The target was Acb1, an anti-CBASS protein from tailed phages (Caudoviricetes), and the binder was a nanobody. The site combined strands bearing aromatic, aliphatic and lysine side chains with several loops, one of them rich in acidic residues.

Target sequence: MSDKGGLWRVFPDYDSEEMMIKLNMAIGVDPDDDGVPDELHVTLAYDETNPDVEAEVNHPGEFFATVTGVELFGEGQDKILVLVLESPDLCAEHDRIHACGAAKFSHSPYRPHVTLLKRAKDSQVEYLNQIIQHPGRPPITLRFIDEDRKMLDKRS

Starting nanobody: QVQLQESGGGLVQAGGSLRLSCAASGSGFITDRMGWYRQAPGKEREQVAGIGTNGKTKYADSVKGRFTISRDNDTVYLQMNSLKPEDTAVYYCAADIPFLGGLDLYKHYWGQGTQVTVSS

Backbone model:
Amino acid sequence: MSDKGGLWRVFPDYDSEEMMIKLNMAIGVDPDDDGVPDELHVTLAYDETNPDVEAEVNHPGEFFATVTGVELFGEGQDKILVLVLESPDLCAEHDRIHACGAAKFSHSPYRPHVTLLKRAKDSQVEYLNQIIQHPGRPPITLRFIDEDRKMLDKRS
Amino acid sequence: QVQLQESGGGLVQAGGSLRLSCAASGSGFITDRMGWYRQAPGKEREQVAGIGTNGKTKYADSVKGRFTISRDNDTVYLQMNSLKPEDTAVYYCAADIPFLGGLDLYKHYWGQGTQVTVSS
């Protein structure tokens, strides 16, 4: 009857995607590098245990965010470089989906972000933050669209 | 709880062809980049080919023009044509899979490998 679990995401518009590609290129990472995720996105919500969540995707949605910096998440050789965002729009959409019963995150509070690079190094973070957080530079604003819900229960 | 299962390896004469398959199965996952690696005796494991969900491919120079990677959702294929003895290796399927639990952390999963032997 209902689908099992869900992953709700939004995707950058063309200009926002190009900006994130440029940030990776600034640290020597080509867009076709194996460490670059195929679909740059923001995860809005994730629920593997409640198949009956009835959160409709928001179409046509439009969500603005400001880049505040980059961080490394994870440990060991599997650290990921994430672009950290400040966004009332993304937080409000996260909250809407949670009000429909989608509630499984390992971290609280919700921290909107985009994974830019898998298997990243500490030096890459430091360099990008010098660029992004320089006081004389205008903030980078990104625009996210095309919300989707992807199923997590896969059978062969 | 994701498993990668390879199939299609074997013994083939030089100049011949083989097609490898690998399916990711389990629950609570999505796949990002998938690919094939190989390891010959006494050598380091090397990437042979990779493919994204967007269809973008990457090949090692030693296999360009002879090998073709393709994908259907969470199943990846490697068509190997014009095989040479130096292609003899154990071939491993690999996939980048986000951790369950809400952050977009990734783990690189490996299959158990399938032997490809190319005789002269």

Every structure and every verdict on binding here came from computation rather than measurement. Residues are numbered sequentially along each chain, without an antibody scheme. Each variant was made from the parent sequence, meaning the best design up to that point.

The first swap, G to E at position 102 in CDR3, made the nanobody neither tighter nor looser in prediction. The glycine had only grazed target F105, whereas the glutamate hydrogen-bonded to target S106 and the backbone of H107, and lay against H107. Perhaps those bonds only repaid the cost of taking a carboxylate out of water. The parent sequence stayed.

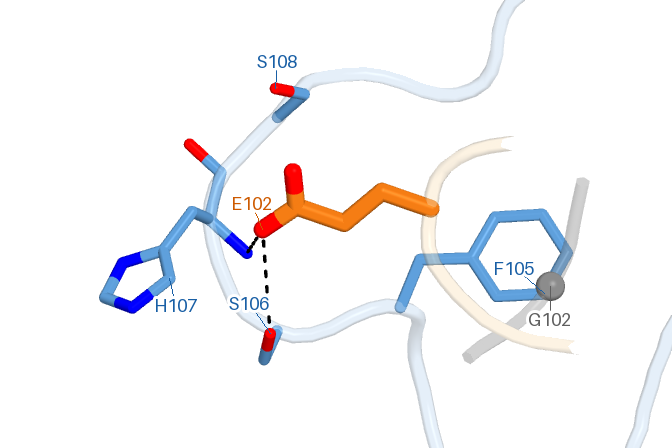
G to E at position 102 near target F105, S106 and H107, with the old side chain gray, the new one orange and target residues blue. Throughout, dashed lines are the polar contacts of just the one model drawn; a bond that most other predictions lack is treated as absent in the text.

With F to D at position 99, predicted binding was better, and this variant became the parent sequence. Neither side chain held a steady contact with the target. Elsewhere, binder L103 gained a backbone hydrogen bond to target H113, while binder R33 lost its salt bridge to target D38. The benefit may have been indirect, through the shape of CDR3.

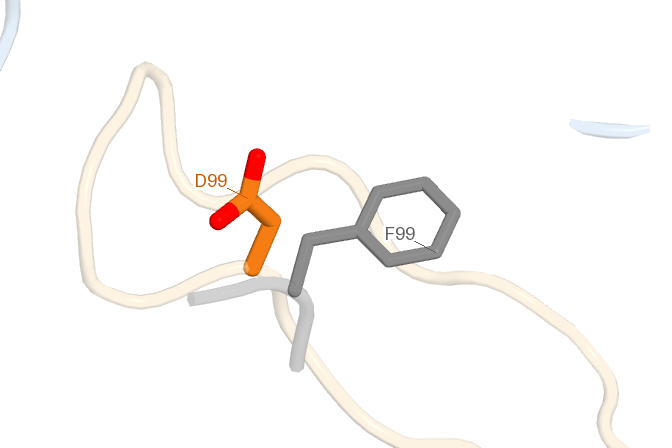
F to D at position 99, with no target residue close enough to draw.

As for I to E at position 30 in CDR1, the variant was predicted to bind much like the parent sequence and was not kept. Packing against target K150 became a salt bridge, and binder F29 settled against target L152. However, binder K56 lost its salt bridge to target D32, and binder Y106 came away from target I80, so gains and losses plausibly cancelled.

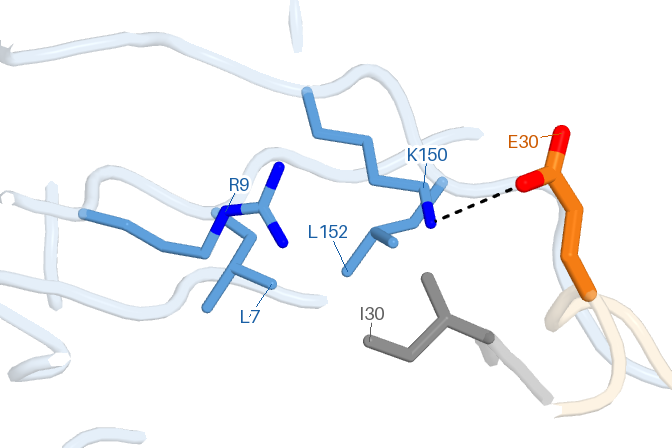
I to E at position 30, with target L7, R9, K150 and L152.

Computationally, the variant combining F to Y at position 29, T to Y at position 53 and L to M at position 105 bound far less well than the parent sequence. Beforehand, binder F29 had brushed target L152, binder T53 had hydrogen-bonded to target D38, and binder L105 had rested on target F73, G74 and I80. The variant could not be placed reliably, and no single swap could be blamed.

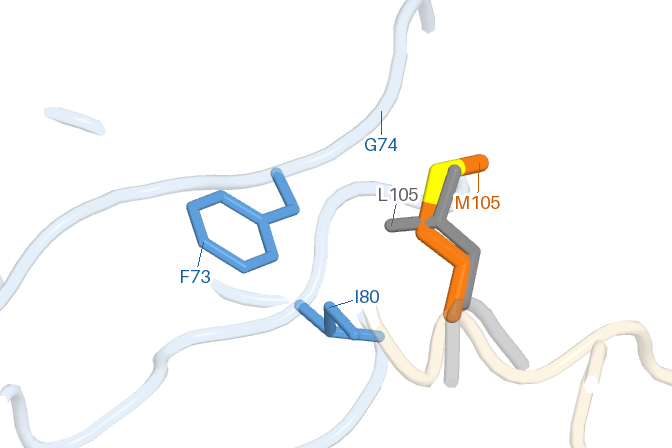
L to M at position 105, with target F73, G74 and I80.

Swapping D to W at position 32 greatly weakened predicted binding. The binder's aspartate had formed a salt bridge with target K118 and a hydrogen bond to the backbone of target D38, despite the like charge on that residue. No trustworthy pose emerged with tryptophan, which was probably too bulky for this polar spot and could not pair with the lysine.

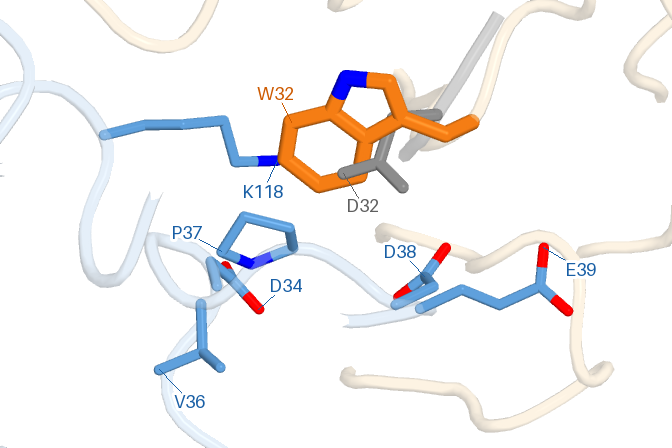
D to W at position 32, with target P37, D38 and K118.

When L to E at position 103 was tried, modelled binding was poorer. The leucine had leaned on target F73 and made a backbone hydrogen bond to target H113. The variant's placement was uncertain, but a charge would be expected to sit badly against that aromatic ring.

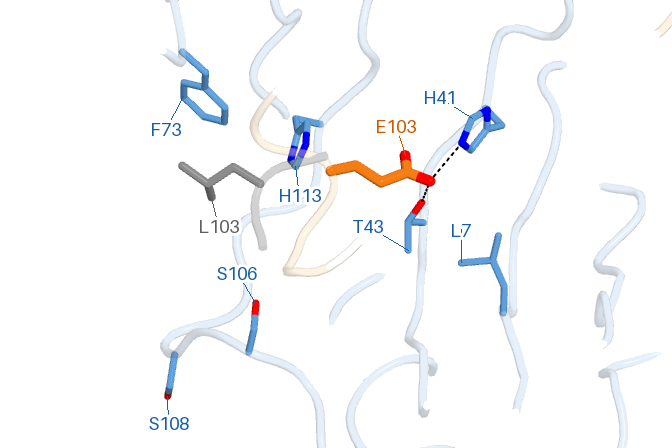
L to E at position 103, with target H41, T43, F73 and H113.

L to F at position 105 also gave a looser binder in prediction. Leucine had fitted against target F73, G74 and I80, while phenylalanine yielded no dependable pose. Since both are hydrophobic, shape seemed to matter here, with the rigid ring perhaps too large.

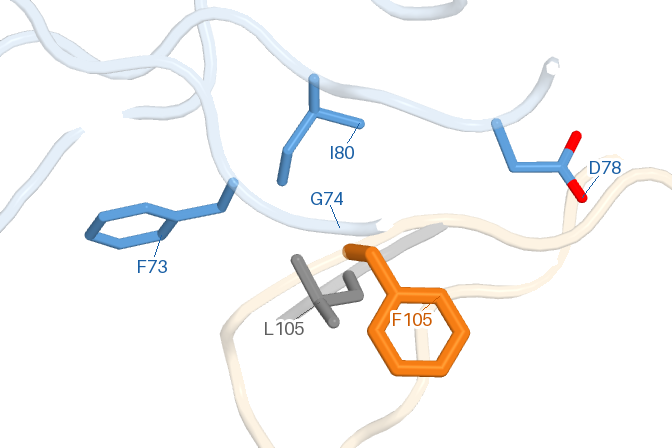
L to F at position 105, with target F73, G74, D78 and I80.

For Y to F at position 106, the prediction was much looser binding. The tyrosine had nestled against target I80, T115 and K118, and without its hydroxyl the nanobody found no convincing placement. That suggested a polar role for the hydroxyl, although the packing contacts alone did not explain so large a loss.

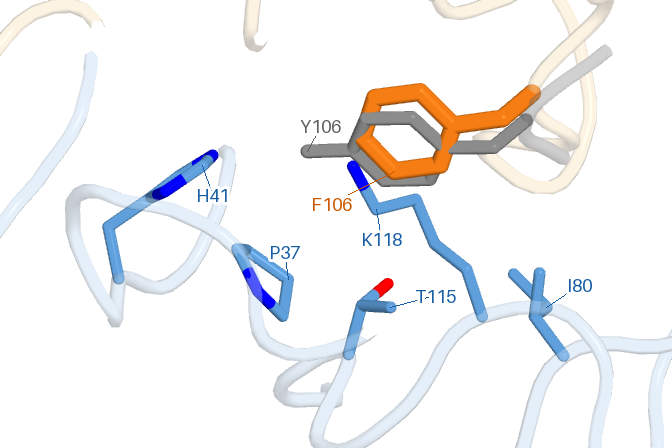
Y to F at position 106, with target H41, I80, T115 and K118.

In the calculations, the nanobody carrying G to V at position 101 compared unfavorably with the parent sequence. Glycine had made a backbone-to-backbone hydrogen bond with target S106; valine instead pressed against target Y46 and S106. A branched side chain may have hindered the loop geometry that the bond needed.

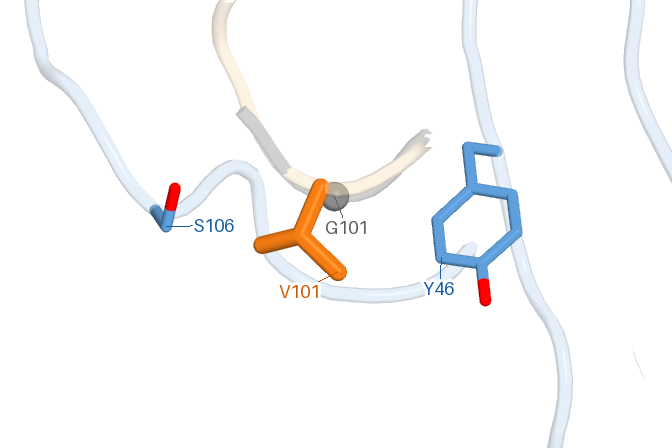
G to V at position 101, with target Y46 and S106.

Together, G to K at position 28, I to E at position 30 and G to D at position 102 improved predicted binding, and all three entered the parent sequence. Where the glycines had made little or no contact, binder K28 formed a salt bridge with target E48, and binder D102 hydrogen-bonded to target S106. Binder E30 replaced packing on target K150 with a salt bridge and also touched target R155. Nearby, binder R33 regained its bridge to target D38, though binder D32 lost its hydrogen bond and packing there, and binder K56 lost its bridge to target D32. Charge pairing may have helped, but the credit belonged to the set, since E30 alone had made no clear difference.

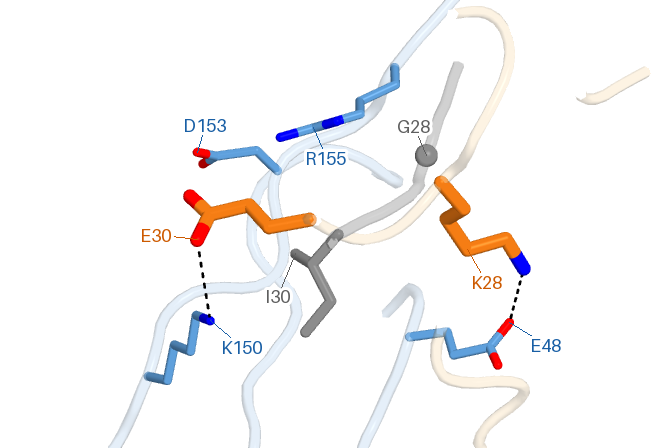
G to K at position 28 and I to E at position 30, with target E48, K150, D153 and R155.

P to I at position 98 made the nanobody a tighter binder in the model and was carried forward. Neither residue touched the target consistently. Binder E30 gained packing against target L7 and K150, and binder D32 recovered its bond to the target D38 backbone. Meanwhile, binder R33 lost its bridge to target D38, and binder H108 lost a hydrogen bond to target R119. Removing proline's backbone restraint possibly let the loops settle differently.

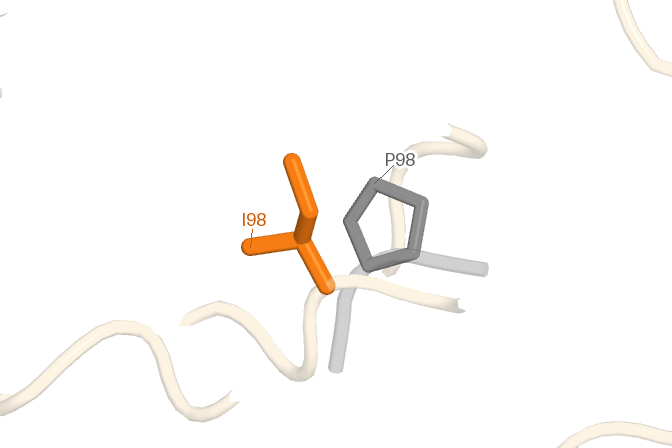
P to I at position 98, with no target residue near enough to show.

With Y to D at position 106, binding was predicted to be far poorer. The ring had lain against target P37, I80, T115 and K118, and the variant had no reliable pose. A short carboxylate presumably could not fill that space, even with a lysine nearby.

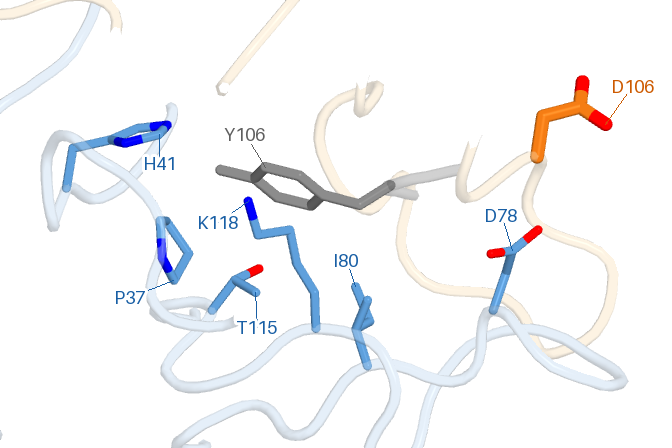
Y to D at position 106, with target P37, I80, T115 and K118.

As for combining L to F at position 100, L to R at position 105 and Y to H at position 106, modelled binding was much looser. Binder F100 kept target Y46 and L152 and added a backbone hydrogen bond to Y46, but lost L7. Binder R105 left target F73 and G74 and merely skimmed E75. Binder H106 retained target I80 and K118 but not P37 or T115. Binder E30 and D32 shed contacts too. Lost packing was a likely cause, though it could not be assigned to one swap.

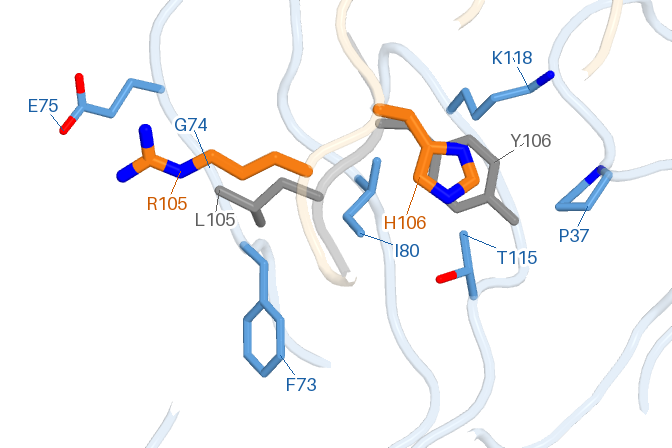
Y to H at position 106 and L to R at position 105, with target F73, E75, I80 and K118.

Computationally, the variant with H to F at position 108 bound comparably to the parent sequence, which was retained. Both residues hydrogen-bonded to target D78 through the backbone, which probably explained the tolerance for a different ring.

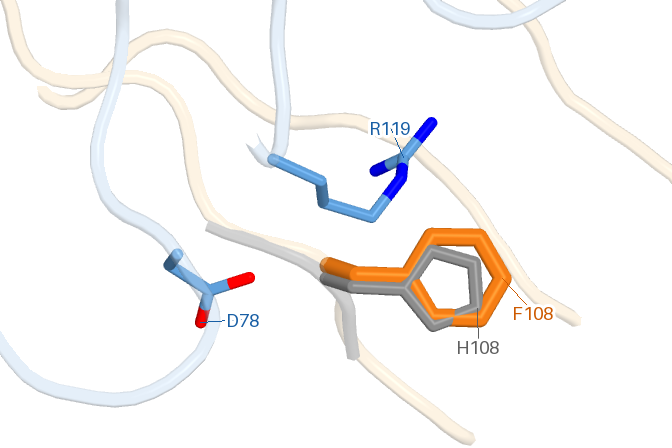
H to F at position 108, with target D78 and R119.

Combining D to G at position 32, G to Y at position 52 and Y to T at position 106 sharply weakened predicted binding. Gone were the aspartate that paired with target K118 and the ring that covered target P37, I80, T115 and K118, while bulk appeared where glycine had just reached target D38. No credible pose remained, and any of the swaps could have contributed.

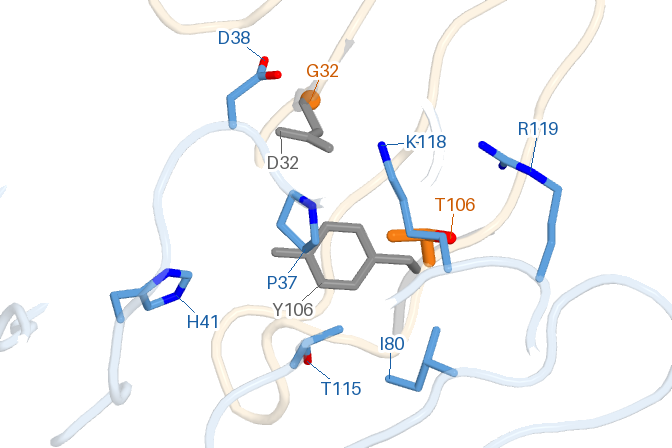
Y to T at position 106 and D to G at position 32, with target P37, D38, I80, T115 and K118.

K to G at position 28, R to K at position 33 and D to G at position 102 together left predicted binding about the same, so the parent sequence stood. Binder G28 traded packing on target E48 for a backbone hydrogen bond, and binder G102 lost the bonds to target S106 and H107. Binder K33 shifted the salt bridge from target D34 to D38 and bonded to the target V36 backbone, but approached the like charge of target K118. Either these changes offset one another or each mattered little.

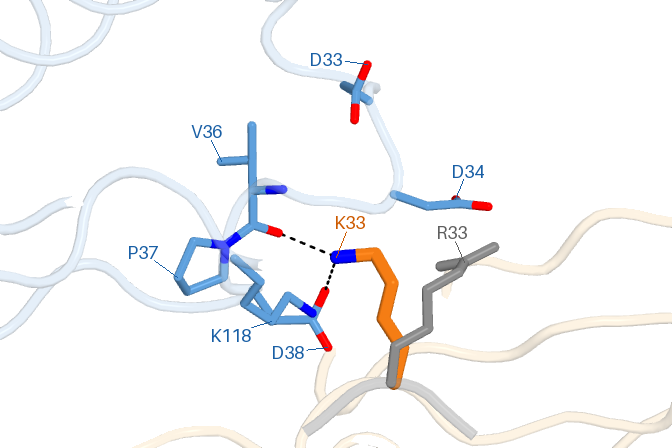
R to K at position 33, with target D34, V36, D38 and K118.

The best design overall carried G to K at position 28, I to E at position 30, P to I at position 98, F to D at position 99 and G to D at position 102. It was predicted to bind far better than the starting nanobody, with a confidently modelled interface.

Final sequence: QVQLQESGGGLVQAGGSLRLSCAASGSKFETDRMGWYRQAPGKEREQVAGIGTNGKTKYADSVKGRFTISRDNDTVYLQMNSLKPEDTAVYYCAADIIDLGDLDLYKHYWGQGTQVTVSS

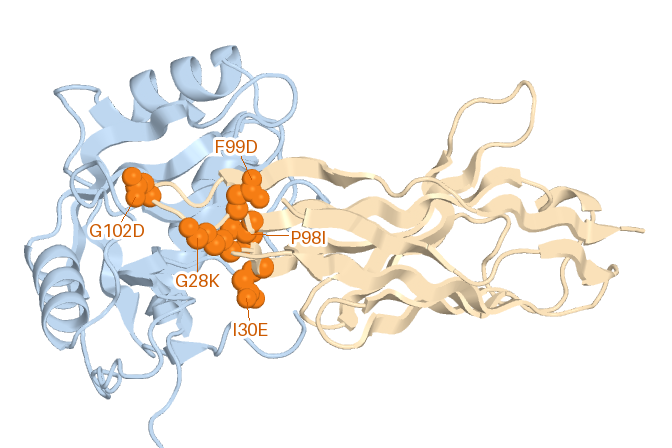
The final complex, with the target pale blue, the binder pale orange and side chains that differ from the start as orange spheres.

For this target, the predictions favored keeping the CDR3 core of the binder: tyrosine at 106 against target P37, I80, T115 and K118, leucines at 103 and 105 against target F73, and glycine at 101. In CDR1 they favored aspartate at 32, paired with target K118. Gains came from binder I98 and D99, which made no steady contact, and from binder K28, E30 and D102 as a group, facing target E48, K150 and S106 respectively. Binder positions 30, 102 and 108 each tolerated a lone swap. The predictions argued against bulk at binder positions 32 and 101, a negative charge at 103, an aromatic ring at 105, and replacing tyrosine at 106, even with phenylalanine.